The starting design was a 64-residue minibinder modelled against a plasmid replication DNA-binding protein from a Pseudomonadales bacterium, with its second helix lying along a helical stretch of the target. Nothing here comes from a binding measurement; every structure and effect is a prediction.

Target sequence: MQIAIKEVKEQWSISRSTIYKHIKNGKISRLDNGLFDVSEVIRVYGEPSKNTQIDIKETRIYDQEKNILLQKIAFLETQLSQAEKREEWLKGQVEKAQETIKLLEHKEQKTVTNKGLIRRLINSLK

Starting design: QIIILLFALDRLREAAVRLLVALKERSDNDGGGSRDSDIDDLKIRAILIQIMLAIIRISYRFLQ

Modelled complex:
Amino acid sequence: MQIAIKEVKEQWSISRSTIYKHIKNGKISRLDNGLFDVSEVIRVYGEPSKNTQIDIKETRIYDQEKNILLQKIAFLETQLSQAEKREEWLKGQVEKAQETIKLLEHKEQKTVTNKGLIRRLINSLK
Amino acid sequence: QIIILLFALDRLREAAVRLLVALKERSDNDGGGSRDSDIDDLKIRAILIQIMLAIIRISYRFLQ
Repeated sequence: MQIAIKEVKEQWSISRSTIYKHIKNGKISRLDNGLFDVSEVIRVYGEPSKNTQIDIKETRIYDQEKNILLQKIAFLETQLSQAEKREEWLKGQVEKAQETIKLLEHKEQKTVTNKGLIRRLINSLK
Repeated sequence: QIIILLFALDRLREAAVRLLVALKERSDNDGGGSRDSDIDDLKIRAILIQIMLAIIRISYRFLQ
């Protein structure tokens, strides 16, 4: 079975410069097609880091998913903050409008009071 | 009807805030449990924030 230098680096956790150094000093042989015989790689470097290779892939997937979720959360928090600010502004506008209505009702109290008294009399006769 | 709905939406928003606080406290105290638990916690945080945002947007339509 034959693998590329990228696979040797990833599965055995060995830098490219270290692998090239070992090729130069004859510790490991590169095939004519530029690949490595897996049996020779195992002989020189031992068993591949199965748990490390699995951990690296799982760590990449975990990091990618975590980063996507964190970006989504940051965006949602920004949207929530903006929506909360708009809601508070609207509540303030409603309060101001209600205060204005109360002031207008105060100015009209004499006229409205007379009409309210008549209405209470009508309701009392029921 | 609308007043009862707005009250219920506000109670739901408050419940979502309490869950977010509890989730953050659990994550901080646990110090990073399993990778699956961390991802699940982040998913739950996102869903809760989406629920809060939906509640505010629905309430906003009633305030207009």

The binder's Ile39, Leu42, Ile49, Met52 and Leu53 covered a largely hydrophobic stripe running from the target's Tyr62 to Leu80. Alongside it, the binder's Lys43, Arg45 and Arg13 formed salt bridges with the target's Glu65, Glu77 and Glu87, respectively. Each variant changed the binder and was compared with the parent sequence, the best design up to that point.

The first variant was R35D+R57Q. Arg35 had hydrogen-bonded to the target's Thr59 and leaned on Tyr62, while Arg57 only grazed its Gln79. Predicted binding was weaker, and the complex could not be modelled reliably. Removing positive charge near an acidic surface may have been costly, though the effects of the two edits could not be separated.

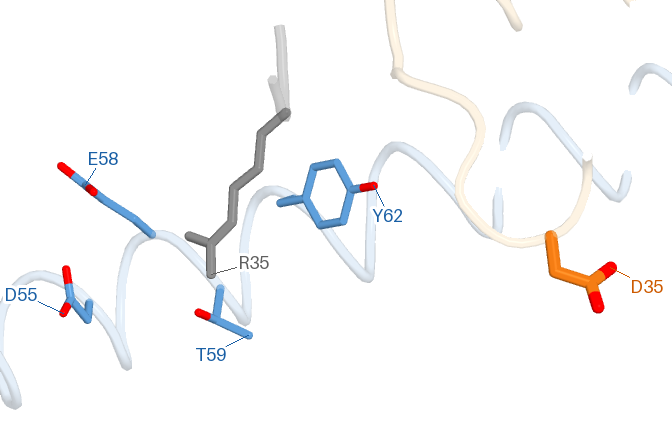
R35D overlaid on the earlier pose near the target's Asp55, Glu58, Thr59 and Tyr62, with the old side chain gray, the new one orange and target residues blue. Dashes in these pictures mark polar contacts in a single prediction; the discussion ignores those that don't recur across predictions.

L53F replaced a leucine resting against the target's Gln79 and Leu80. It was predicted to impair binding. The binder's placement became uncertain, so any explanation is tentative, but a rigid ring may be too bulky here.

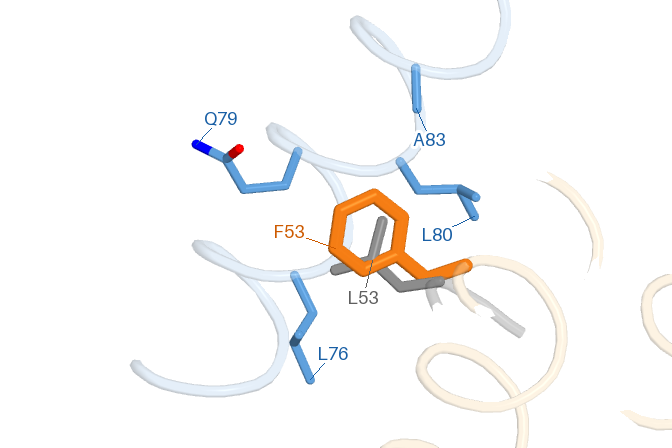
L53F beside the target's Leu76, Gln79, Leu80 and Ala83.

L53A shortened that same leucine at the target's Gln79 and Leu80. This variant was predicted to bind worse, again without a dependable pose. A lone methyl group probably leaves too much of the patch uncovered.

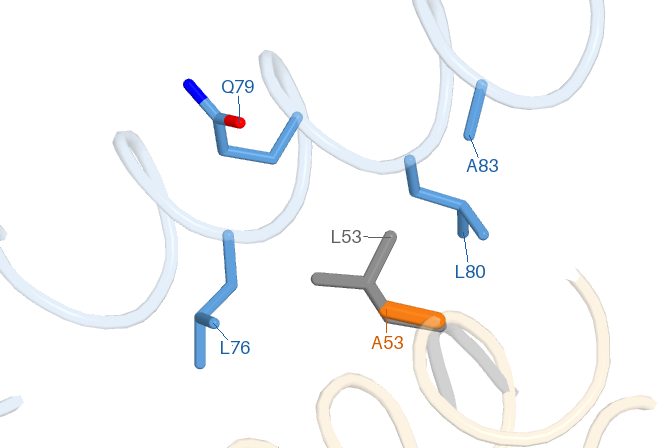
L53A overlaid on the earlier pose, with the target's Leu76, Gln79, Leu80 and Ala83.

I3E+Y60S changed Ile3, which had no lasting contact with the target, and Tyr60, which lay against the target's Arg86 and Leu90. Predicted affinity was much higher, and this became the parent sequence. Glu3 stayed off the interface and Ser60 only brushed the target, but the binder's Ile56 reached the target's Glu87, Arg57 hydrogen-bonded to its Gln79, and Gln64 met its Leu90. Losing the ring may have let the helix settle closer, although neither edit was tested alone.

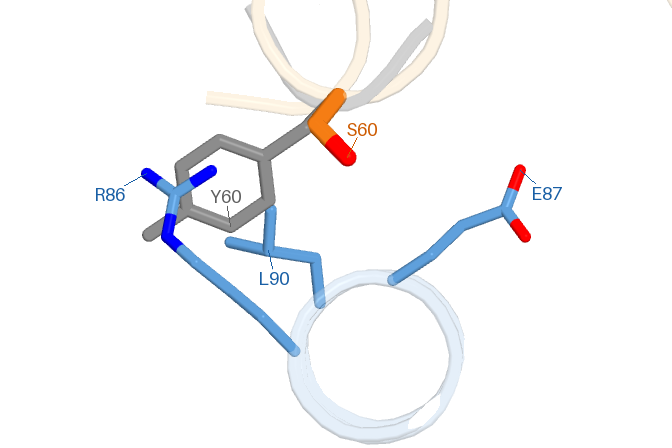
Y60S with the old binder overlaid on the new pose, near the target's Arg86, Glu87 and Leu90.

Q64K swapped the terminal glutamine, now touching the target's Leu90, for lysine. The edit was expected to hurt. Lys64 made no stable contact, and the hydrogen bond from the binder's Arg57 disappeared, although its Leu63 reached the target's Lys91. A positive charge may be unwelcome near the target's Arg86.

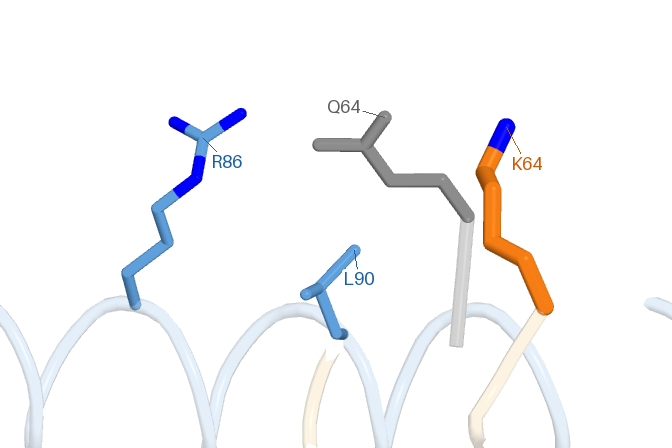
Q64K with the target's Arg86 and Leu90.

N29Y altered a first-helix asparagine that did not engage the target. Predicted binding was essentially unchanged, and the edit was not kept. The tyrosine found no partner either, presumably being too far from the interface.

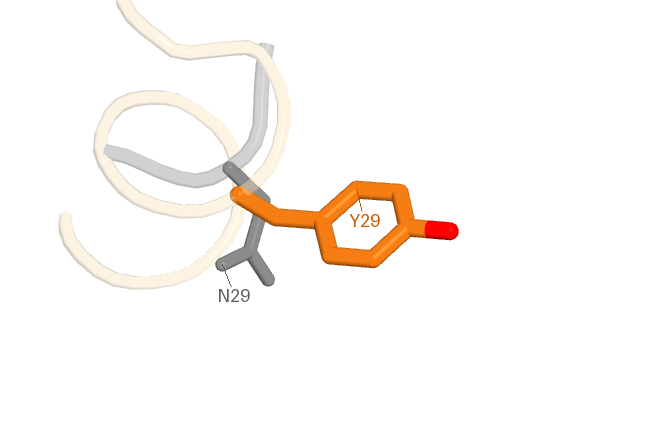
N29Y with the old binder overlaid on the new pose and no target residue close enough to draw.

R13Y removed an arginine that paired with the target's Glu87 but also sat near the like charge of its Lys91. Predicted affinity stayed about level, so the arginine remained. Tyr13 hydrogen-bonded to the target's Glu84, and that bond, with less repulsion, may have offset the lost salt bridge.

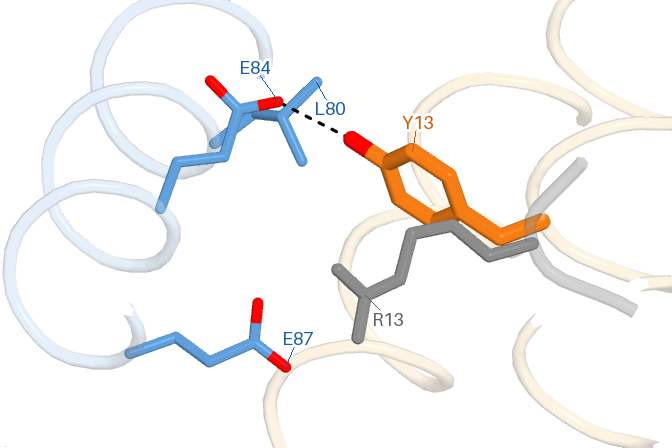
R13Y with the target's Leu80, Glu84 and Glu87.

R13N+R57Q replaced both the arginine bridging to the target's Glu87 and the one bonded to its Gln79. The pair was predicted to bind far worse. Neither new side chain held on to the target, and the binder's Ile56 and Gln64 lost their contacts with the target's Glu87 and Leu90. Asparagine probably lacks the reach of arginine or tyrosine, but either edit could have contributed.

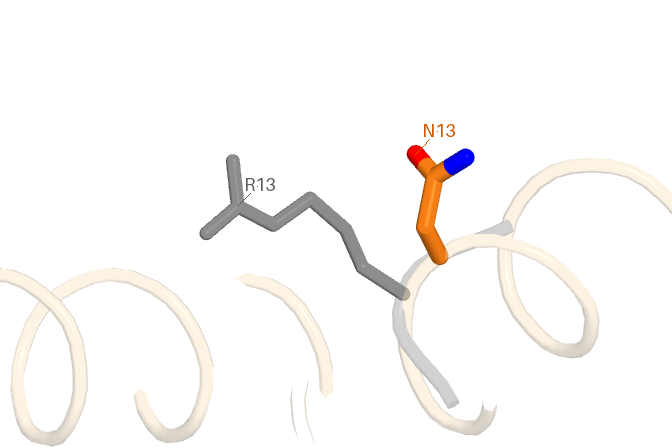
R13N with the old binder overlaid on the new pose and no target residue within drawing range.

R35D then appeared alone, changing the arginine that touched the target's Thr59 and Tyr62. Predicted binding was weaker. Asp35 kept Tyr62 but lost Thr59, hydrogen bond included. Aspartate is short, and the target's nearby Asp55 and Glu58 probably repel it.

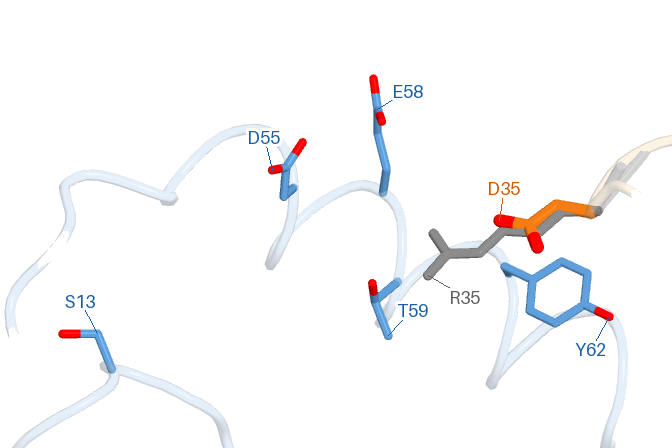
R35D with the target's Ser13, Asp55, Glu58, Thr59 and Tyr62.

S59R lengthened a binder serine that only skimmed the target's Glu87. It was predicted to impair binding. Arg59 formed a salt bridge with that glutamate, but the binder's Arg13 lost its own, and Ile49 slipped off the target's Leu80. The arginines apparently competed for one partner.

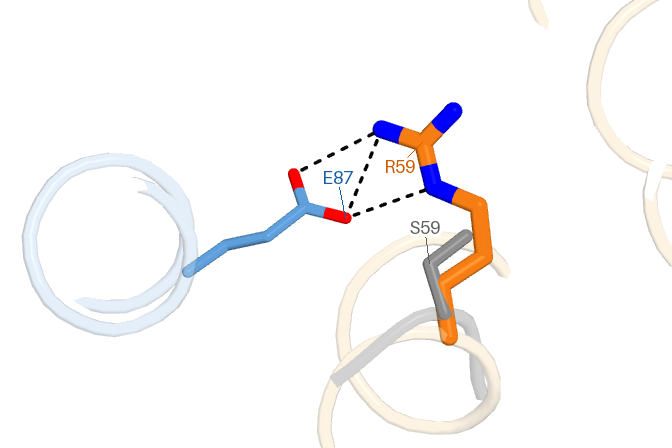
S59R with the target's Glu87.

I56T changed an isoleucine lying against the target's Ala83 and Glu87. It was expected to help, and joined the parent sequence. Thr56 kept both contacts and added the target's Glu84. The binder's Ser59 now hydrogen-bonded to Glu87 and its Leu63 reached the target's Lys91, although Ile49 left the target's Leu80. A smaller, partly polar side chain plausibly suits this acidic stretch.

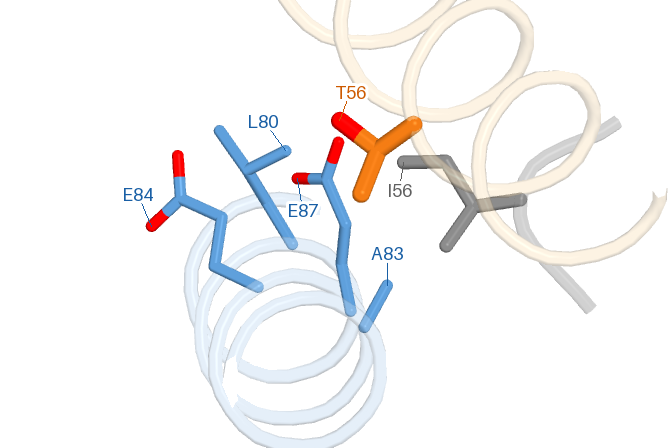
I56T with the target's Leu80, Ala83, Glu84 and Glu87.

L53I exchanged the leucine at the target's Gln79 and Leu80 for its isomer. Predicted binding hardly moved, and leucine stayed. Ile53 also reached the target's Leu76, and the binder's Ile49 regained Leu80, but Arg57 lost its hydrogen bond. Considered with phenylalanine and alanine, this suggests that the site prefers a medium-sized aliphatic group.

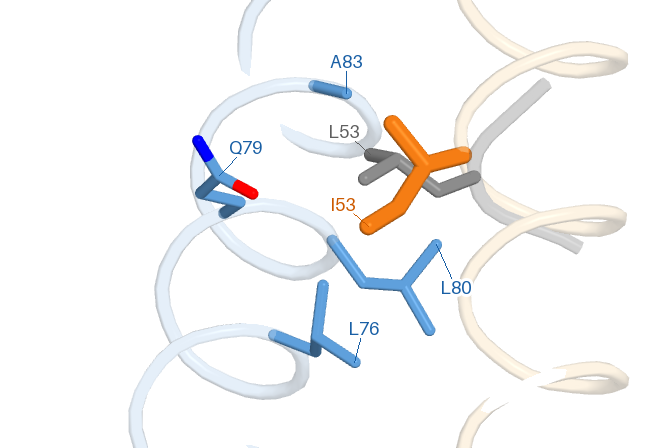
L53I with the target's Leu76, Gln79, Leu80 and Ala83.

R35I+K43A replaced the arginine at the target's Thr59 and Tyr62, plus a lysine that paired with its Glu65 and lay across Leu69. Predicted affinity was lower. Ile35 retained only Tyr62, and Ala43 scarcely reached Leu69. Losing the hydrogen bond, the salt bridge or both could account for the drop.

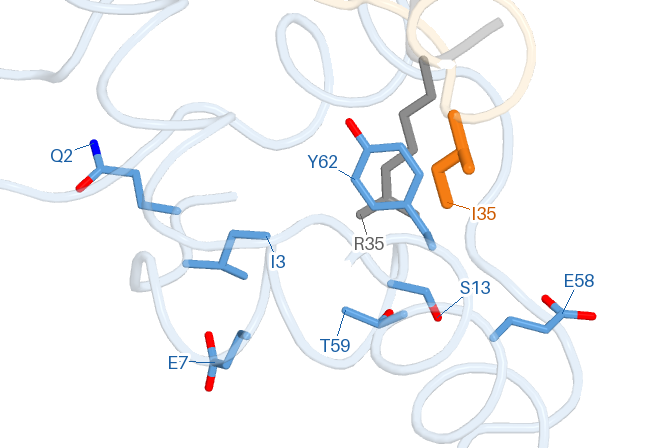
R35I with nearby target residues, including Glu58, Thr59 and Tyr62.

A46V enlarged an alanine in light contact with the target's Ile73 and Leu76. It made no appreciable difference to predicted binding and was not retained. Val46 nestled against the target's Lys72 and Ile73, so there seemed to be room for it but little to gain.

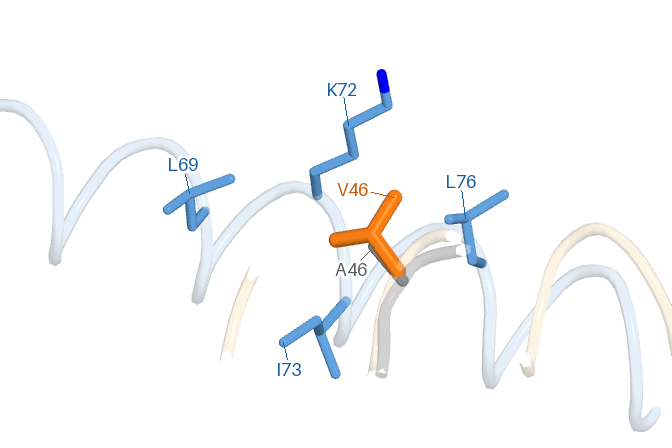
A46V with the target's Leu69, Lys72, Ile73 and Leu76.

L63M changed the leucine resting on the target's Leu90 and Lys91. The variant was predicted to bind worse. Met63 kept both neighbours and added the target's Glu87, so the contacts do not explain the result.

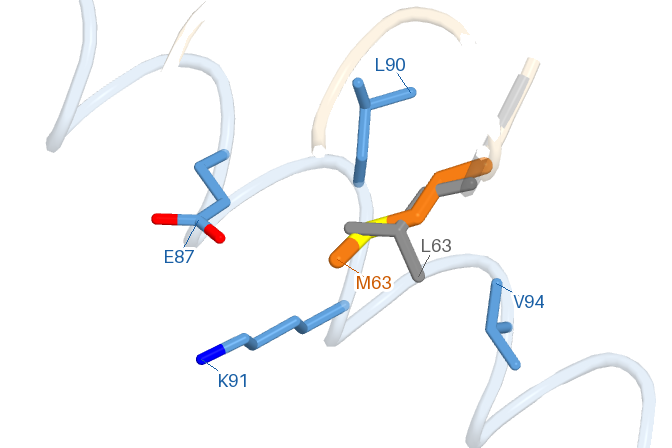
L63M with the target's Glu87, Leu90, Lys91 and Val94.

R57N shortened the arginine hydrogen-bonded to the target's Gln79. Predicted affinity was about the same, and the parent sequence stood. Asn57 only grazed the target's Ala83, suggesting that the bond was dispensable. This also hinted, indirectly, that position 13 mattered more in R13N+R57Q.

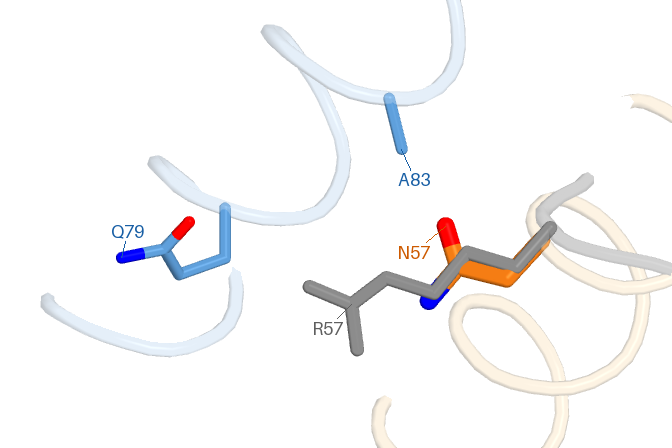
R57N with the target's Gln79 and Ala83.

M52Q put an amide in place of the methionine against the target's Leu80. Predicted binding was much weaker. Gln52 still touched Leu80, as did the binder's Ile49, but Arg13 lost its salt bridge to the target's Glu87. A polar group is probably a poor cover for this leucine, and it may also have shifted the binder's first helix.

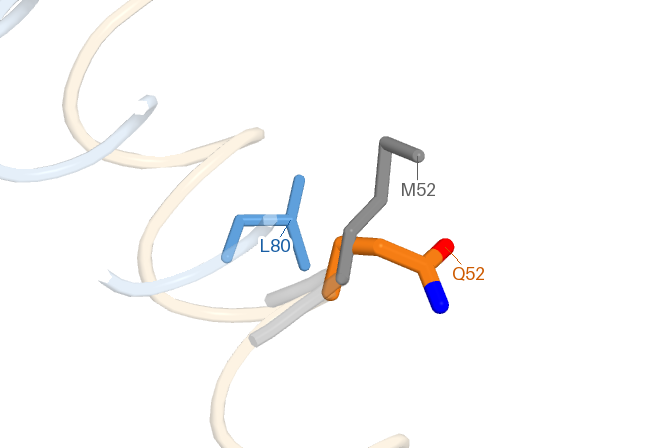
M52Q with the target's Leu80.

L63K placed a charge where leucine met the target's Leu90 and Lys91. It was expected to hurt considerably. Lys63 left both residues and formed a salt bridge with the target's Glu87, which apparently could not make up for the lost nonpolar contact.

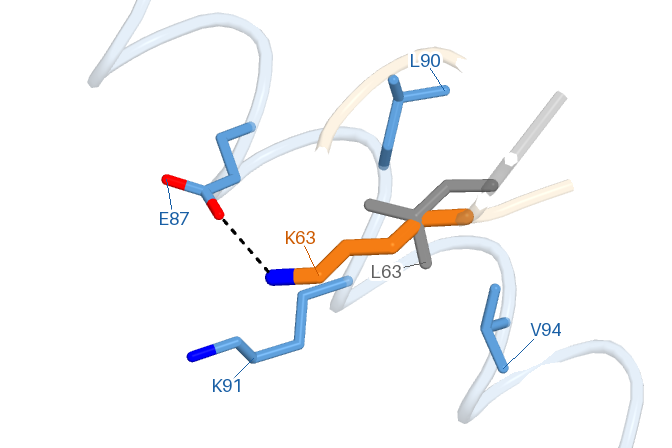
L63K with the target's Glu87, Leu90, Lys91 and Val94.

The best design overall carried I3E+I56T+Y60S. It was predicted to bind far better than the starting design, with a confidently modelled interface.

Final design: QIEILLFALDRLREAAVRLLVALKERSDNDGGGSRDSDIDDLKIRAILIQIMLAITRISSRFLQ

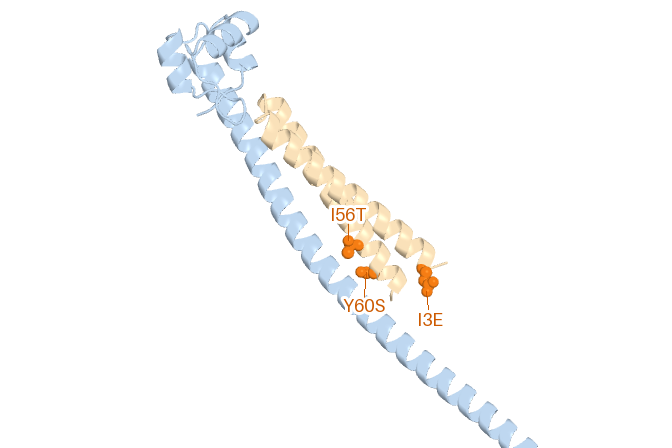
The whole final complex, with the target pale blue, the binder pale orange and the side chains that differ from the start as orange spheres.

Against this target, the predictions favor a helix that covers the hydrophobic stripe with well-sized nonpolar side chains: methionine at binder position 52 against the target's Leu80, leucine or isoleucine at 53 beside it, and leucine at 63 against the target's Leu90 and Lys91. The binder's Ile39, Leu42 and Ile49 cover the rest, though they were never varied.

Near the target's Glu84 and Glu87, the models favor small polar residues: threonine at binder position 56, serine at 59 and, with the caveat that it arrived alongside Glu3, serine at 60. Long side chains able to make polar contacts suit the edges, with arginine at 35 and arginine or tyrosine at 13. Lys43 may contribute too, while positions 29, 46 and 57 tolerated the single edits tried.

The predictions argue against glutamine at binder position 52, a ring or an alanine at 53, an acid at 35, methionine at 63, and positive charge at 59, 63 or 64. In particular, a new salt bridge to the target's Glu87 did not improve predicted binding when it displaced an existing contact.